# Substitutions in an antibody Fv against ribosomal protein bS20

The target was small ribosomal subunit protein bS20 from Spirochaetota.

Target sequence: MAIHKSVLKRERQTDVARLRNRIIKSKVHTAKLRLEQAIISKDKEDSYARLSTFMSEVDKSVKRGIFQRNKGARLKSRATKKVKIAFNEMLVK

Starting Fv, numbered sequentially along each chain: VH: DVQLQESGPGLVKPSQSLSLTCTVTGYSITSGAFWNWIRQFPGNELEWMGYIFATGDTDYNPSLKSRISITRDTSKNQFFLQLNPVTTEDTATYYCARTDLRDFTLDYWGQGTLVTVSA VL: DIKMTQSPSLMSASPGEKVTMTCSASSSFSYIYWYQQKPRSSPKPWIYLTSNLASGVPARFSGSGSGTSYSLTISSMEAEDAATYYCQQRYKNLRTFGAGTKLEIK

Modelled complex:
């Protein structure tokens, strides 16, 4: 019984997509950990820089359909709030 | 090419306000970077004064916190230093400089402007 | 309070000599940077993150160190290397410069 060429092509495309999604999710996780490390170190400048990177990785994930838009917005908002609270930036009038 | 240039009065009287402008070309001040003021005293000692980040958030050297304000005008791609009040001890060459977001190097500096505080 | 101690404050070297200057930080966790400044010029990035040469810096320069003690080394002095070198620590968002080492050519 010969396997149809369209089935084999579809399997390769699915495997490529799974790997790509795993890589993107890993980058978001790594960016979150580095942001948390910067906050723990009480380094405000590093925390702003890592927040910028984290937000970029979340936006890439939303663009690729890995995170829903609302989840992406929530992740970014929570991370921003965490940085602002850690450095007392939420005391704006 | 990223370029920074300081401008403002070269002479200020004690108890008055020092105001300087940094004009940035070749890079938007709202794009991921930190925008710093650094000064160099007549004995060549360097002092980091503070920054404004691409988002508008600021941080200052604690030694200056009661006297310093850093602001910006994004439409002109400029950021500003205000130091008030000044004494003769604030006589220095003032530099603006960019922090690279990846390694935190002060990678581009302006030419510097001398400000003399004298009665 | 973060203190940076640079030594020596002034040194001379003949062409071809090995040059080493040091920078001590008051904290064991430091991001150390080196800037070169020539007369009537602004500082230029020279070494970043302790050991990485900034763009355009000759390979005869190197940076090293850990903990609270760091150094800048020139393997073979050249006349163009005469300048003042500043170390700069970056810790908890505070940037602190050393007083500088003025390097002159003999």
């Amino acid at each position: 019984m010969a396997i149809h060429k369209s089935v084999l092509k579809r399997e390769r495309q699915t495997d490529v997509a799974r790997l790509r999604n795993r890589i993107i999710k890993s980058k978001v996780h790594t960016a979150k950990l580095r942001l948390e490390q910067a906050i723990i170190s009480k380094d405000k400048e590093d925390s702003y820089a890592r927040l910028s990177t984290f937000m970029s990785e979340v936006d890439k994930s939303v663009k690729r359909g890995i995170f829903q838009r609302n989840k992406g917005a929530r992740l970014k908002s929570r991370a921003t709030k965490k940085v602002k609270i850690a450095f007392n930036e939420m005391l704006v009038k | 090419d990223v370029q920074l240039q300081e401008s403002g009065p070269g002479l200020v009287k004690p108890s008055q306000s020092l105001s300087l402008t940094c004009t940035v070309t070749g890079y938007s001040i709202t794009s991921g970077a930190f925008w710093n003021w650094i000064r160099q005293f007549p004995g060549n000692e360097l002092e980091w004064m503070g920054y404004i980040f691409a988002t508008g958030d600021t941080d200052y050297n604690p030694s200056l916190k009661s006297r310093i304000s850093i602001t910006r005008d994004t439409s002109k791609n400029q950021f500003f230093l205000q130091l008030n009040p000044v004494t003769t001890e604030d006589t220095a060459t003032y530099y603006c400089a960019r922090t690279d977001l990846r390694d935190f190097t002060l990678d581009y500096w302006g030419q510097g402007t001398l400000v003399t505080v004298s009665a | 309070d973060i203190k940076m101690t640079q030594s020596p404050s002034l040194m001379s070297a003949s062409p071809g000599e090995k040059v080493t200057m040091t920078c001590s930080a008051s904290s064991s966790f430091s991001y150390i940077y080196w800037y070169q400044q020539k007369p009537r010029s602004s500082p230029k990035p020279w070494i970043y993150l302790t050991s990485n040469l900034a763009s355009g810096v000759p390979a005869r320069f190197s940076g090293s160190g850990s903990g609270t003690s760091y150094s800048l080394t020139i393997s073979s002095m050249e006349a163009e290397d005469a300048a003042t070198y500043y170390c700069q620590q970056r810790y908890k968002n505070l940037r602190t410069f050393g007083a500088g080492t003025k390097l002159e050519i003999k």

All structures and affinity changes described here were computed, and none was checked by experiment.

## The surface around target K44, E45 and Y48

The first candidate, VH F34Y, decreased predicted affinity. In CDR-H1, the phenylalanine had rested against target E45 and Y48. The tyrosine variant could not be placed reliably, so a poor fit for the added hydroxyl was only an inference.

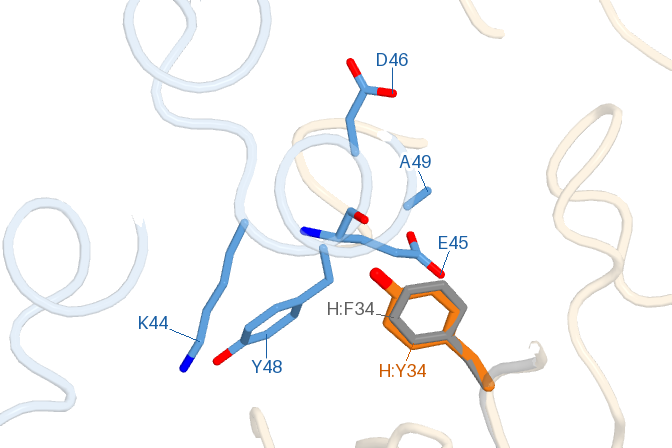
VH F34Y overlaid on the earlier pose near target E45, Y48 and A49, with the old side chain gray, the new one orange and target residues blue. Throughout, dashed lines are the polar contacts of just the one model drawn; only those that persist from model to model count as bonds in the text.

VL N93K/R95P was expected to reduce affinity sharply. Within CDR-L3, N93 had lain against target K44 and R95 had formed a salt bridge with target E45. No dependable pose emerged. Charge repulsion, loss of the bridge or a proline-distorted loop could each have contributed.

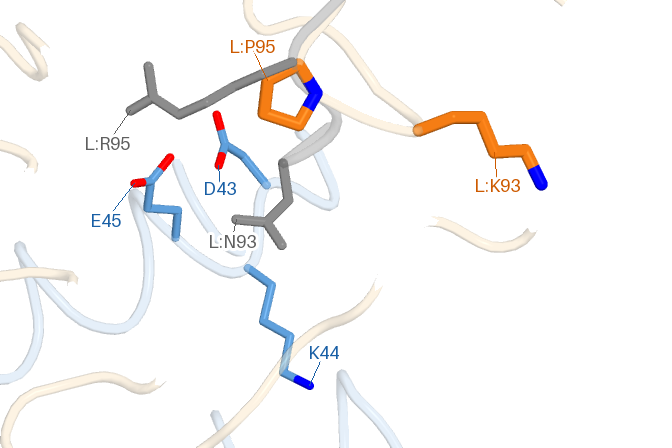
VL N93K/R95P overlaid on the earlier pose, beside target D43, K44 and E45.

With VH Y51H, predicted affinity fell steeply. This CDR-H2 tyrosine had contacted target E45. The histidine's placement was uncertain, but its smaller ring may have left that packing incomplete.

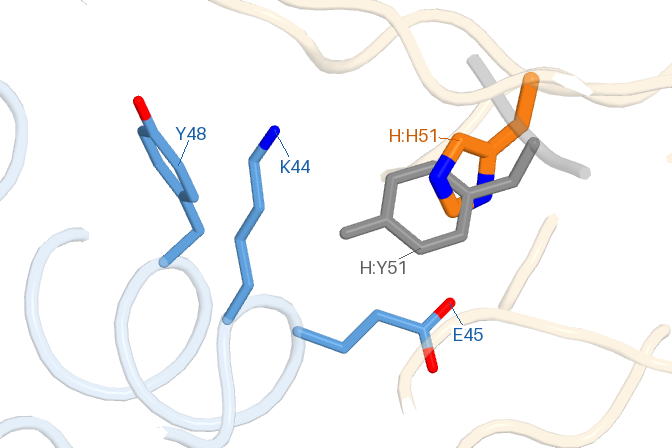
VH Y51H with target K44, E45 and Y48.

VH D57V increased predicted affinity and became the incumbent. The CDR-H2 aspartate had touched target Y48 and paired with target K84, whereas valine kept only the Y48 contact. A nonpolar neighbour for that aromatic ring was apparently worth more than the salt bridge.

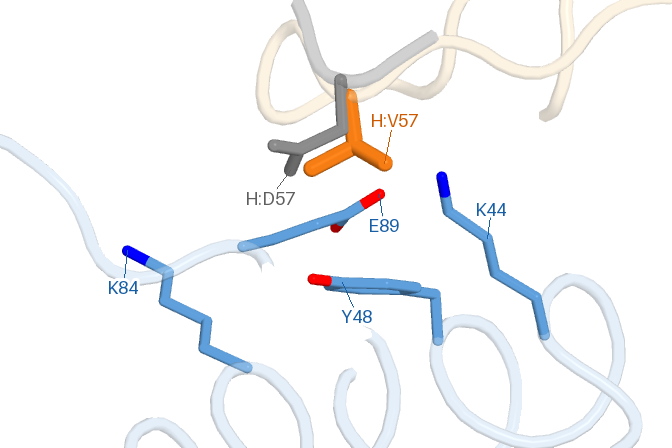
VH D57V with target K44, Y48, K84 and E89.

## The acidic patch at target D43, E45 and D46

VL R90Y brought a large decrease in predicted affinity. The CDR-L3 arginine had bridged to both target D43 and E45. The variant gave no trustworthy pose, but a neutral tyrosine could not supply that charge pairing, which probably explained the loss.

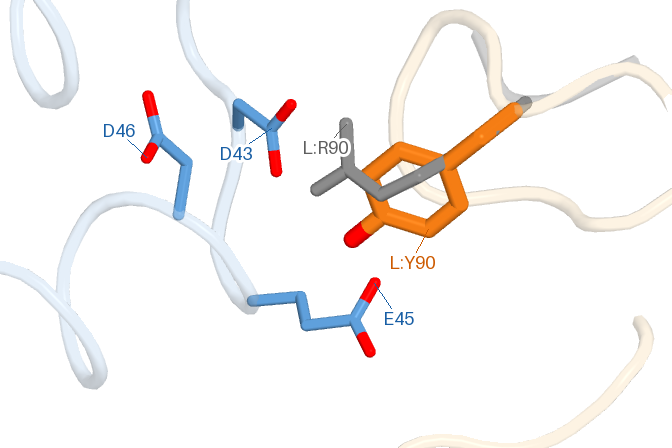
VL R90Y overlaid on the earlier pose, facing target D43, E45 and D46.

The next candidate, VH F34H, was expected to reduce affinity greatly. In the incumbent, the phenylalanine sat against target E45 and A49, while histidine could not be positioned with confidence. Aromatic character alone seemed insufficient when the ring was smaller and more polar.

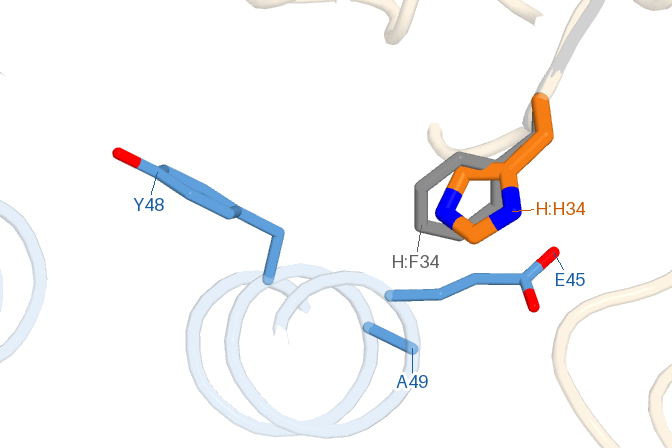
VH F34H overlaid on the earlier pose, with target E45, Y48 and A49.

VH F104H was expected to enhance affinity and was carried forward. The CDR-H3 phenylalanine had covered target E45, D46 and A49. Histidine gave up the alanine contact but stayed against both acidic residues and hydrogen-bonded to each. The same exchange that had hurt at VH 34 probably helped here because the polar ring was positioned to satisfy carboxylates.

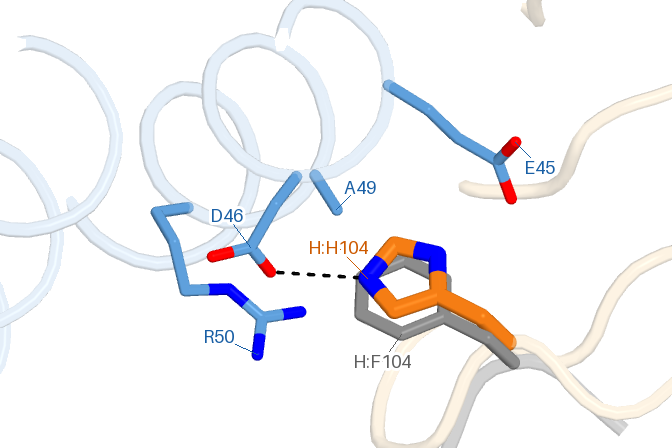
VH F104H among target E45, D46, A49 and R50.

## The CDR loops facing target D43 to A49

VH T58I left predicted affinity essentially unchanged and was not kept. Both versions of this CDR-H2 residue hydrogen-bonded to target K44 through the backbone, which plausibly made the side chain unimportant. VH F34 lost its contact with target Y48 at no evident cost.

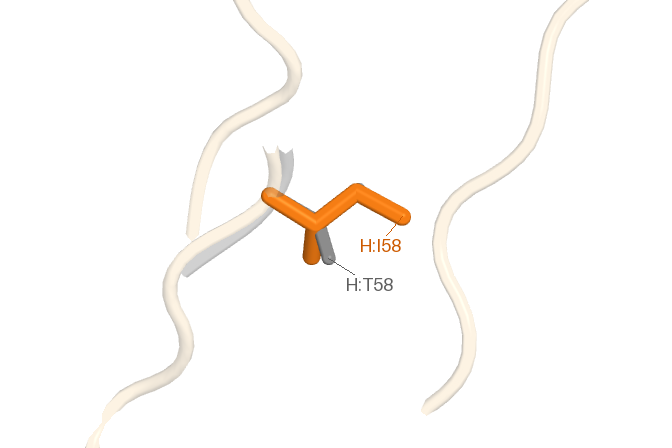
VH T58I, with no target residue close enough to be drawn.

VL Y31S made no appreciable difference to predicted affinity, so the incumbent stood. The CDR-L1 tyrosine had only grazed target D43, and serine made no persistent contact. There seemed to have been little to lose.

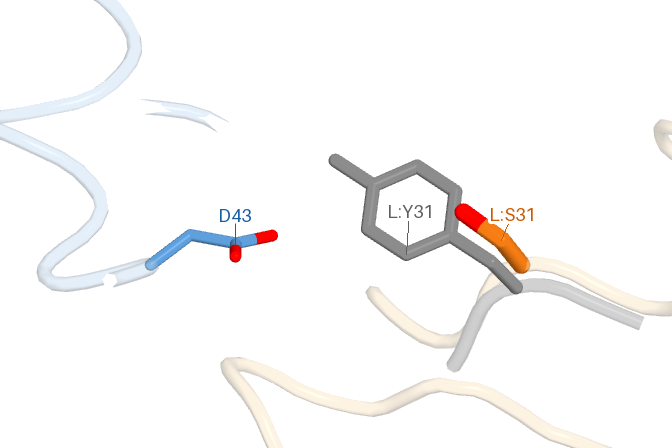
VL Y31S near target D43.

For VH F34M/VL R90Y, predicted affinity decreased markedly. The phenylalanine had contacted target E45, Y48 and A49, and the arginine had paired with target D43. Neither replacement could be placed reliably. Because VL R90Y had already been very damaging alone, this candidate said little about methionine.

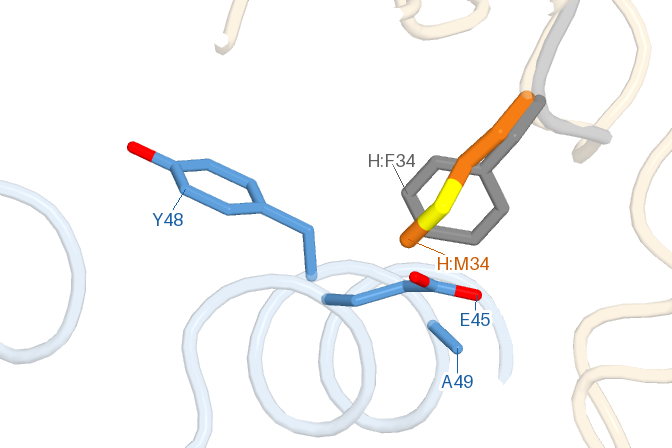
VH F34M overlaid on the earlier pose, with target E45, Y48 and A49.

VH F34N was expected to reduce affinity severely. Asparagine touched target E45 and hydrogen-bonded to it, but lacked the ring's contacts with target Y48 and A49. Elsewhere, VH D59 lost its packing against target K44, and VH H104 its hydrogen bond to target E45. The new polar bond apparently could not replace a ring that may also have steadied its surroundings.

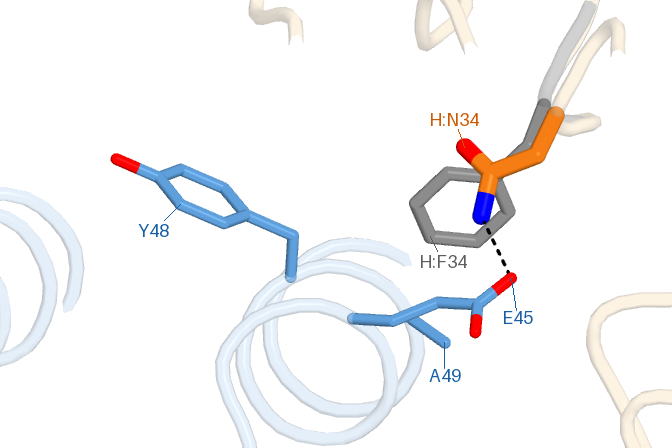
VH F34N with target E45, Y48 and A49.

## The helical face around target Y48 and R50

Predicted affinity held level with VH L101I, which was not retained. Either CDR-H3 isomer lay against target A49 and made a backbone hydrogen bond to target R50, so the branching seemed to matter little. VL R90 gained packing against target E45 without a clear benefit.

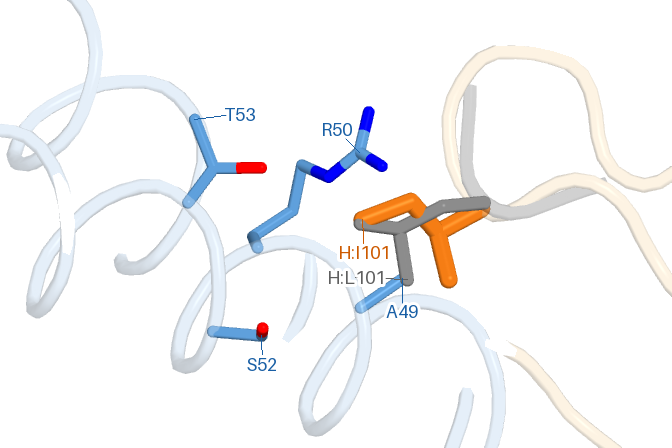
VH L101I with target A49, R50, S52 and T53.

VH V57W/VL Y31K was expected to leave affinity about the same and did not displace the incumbent. Tryptophan reached beyond target Y48 to L51, T80 and K84, while lysine lost the tyrosine's glancing contact with target D43. VH Y51 gained contact with target Y48, but the backbone bond from VH T58 to target K44 disappeared. Gains and losses may have cancelled, though the paired substitutions could not be separated.

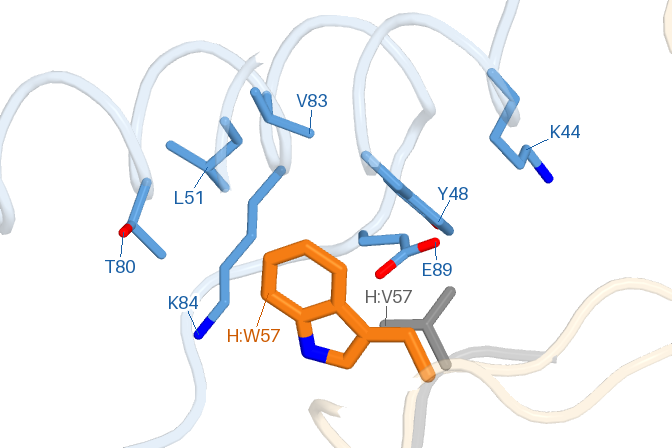
VH V57W with target residues including Y48, L51, T80 and K84.

With VH V57M, predicted affinity was effectively unchanged, and valine stayed. Methionine kept the contact with target Y48 and added one with target K44. This suggested that a small nonpolar residue already captured most of what the position offered.

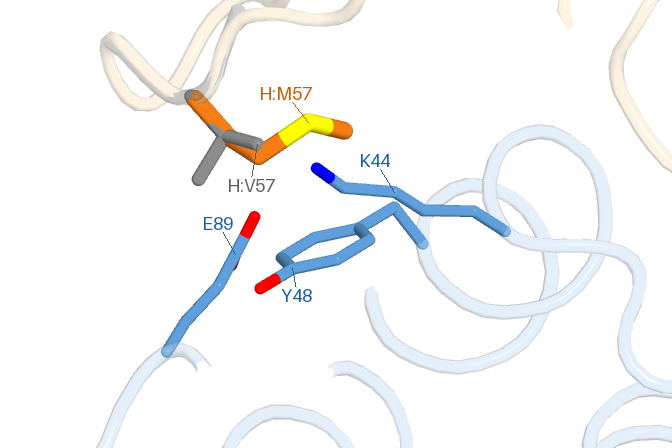
VH V57M with target K44, Y48 and E89.

VH T99G/R102D increased predicted affinity and became the incumbent. In CDR-H3, T99 had only brushed target E45, and R102 had scarcely met target R50. Glycine made no stable contact, while aspartate formed a salt bridge and a backbone hydrogen bond with target R50. Replacing like charges with a complementary pair was the likeliest explanation, but neither substitution was tried alone, and glycine may have helped the loop adjust.

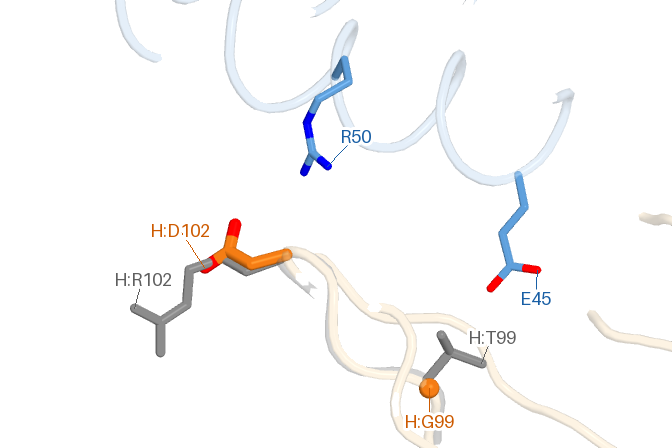
VH T99G/R102D with target E45 and R50.

## The whole interface

The best design carried VH D57V/T99G/R102D/F104H with VL unchanged. Its interface was modelled with confidence, and its predicted affinity was far above that of the starting Fv.

Final sequence: VH: DVQLQESGPGLVKPSQSLSLTCTVTGYSITSGAFWNWIRQFPGNELEWMGYIFATGVTDYNPSLKSRISITRDTSKNQFFLQLNPVTTEDTATYYCARGDLDDHTLDYWGQGTLVTVSA VL: DIKMTQSPSLMSASPGEKVTMTCSASSSFSYIYWYQQKPRSSPKPWIYLTSNLASGVPARFSGSGSGTSYSLTISSMEAEDAATYYCQQRYKNLRTFGAGTKLEIK

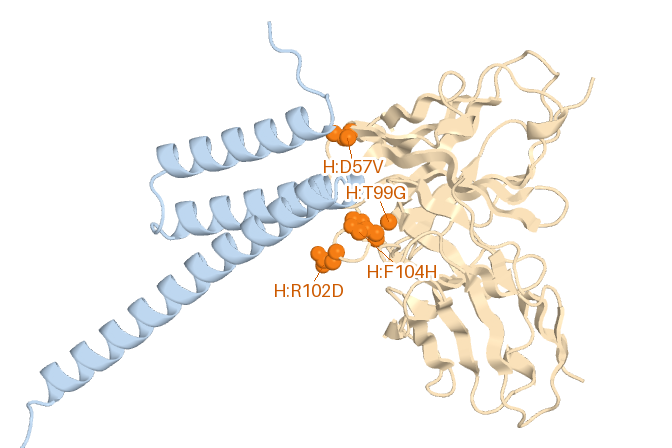
The final complex, with the target pale blue, the binder pale orange and side chains that differ from the start as orange spheres.

The predictions favored a binder that surrounded target E45 and its acidic neighbours with complementary chemistry: arginines at VL 90 and 95 for salt bridges, histidine at VH 104 for hydrogen bonds, and VH F34 and Y51 for aromatic packing. Along the helix, they favored a nonpolar residue at VH 57 against target Y48, leucine or isoleucine at VH 101 against target A49, and aspartate at VH 102 opposite target R50, tested only alongside VH G99.

They argued against removing the CDR-L3 arginines (shown in isolation only for VL R90), putting more polar side chains at VH 34, or exchanging VH Y51 for histidine. Extra bulk at VH 57 and the substitutions tried at VH 58 and VL 31 were tolerated but brought no predicted gain in affinity.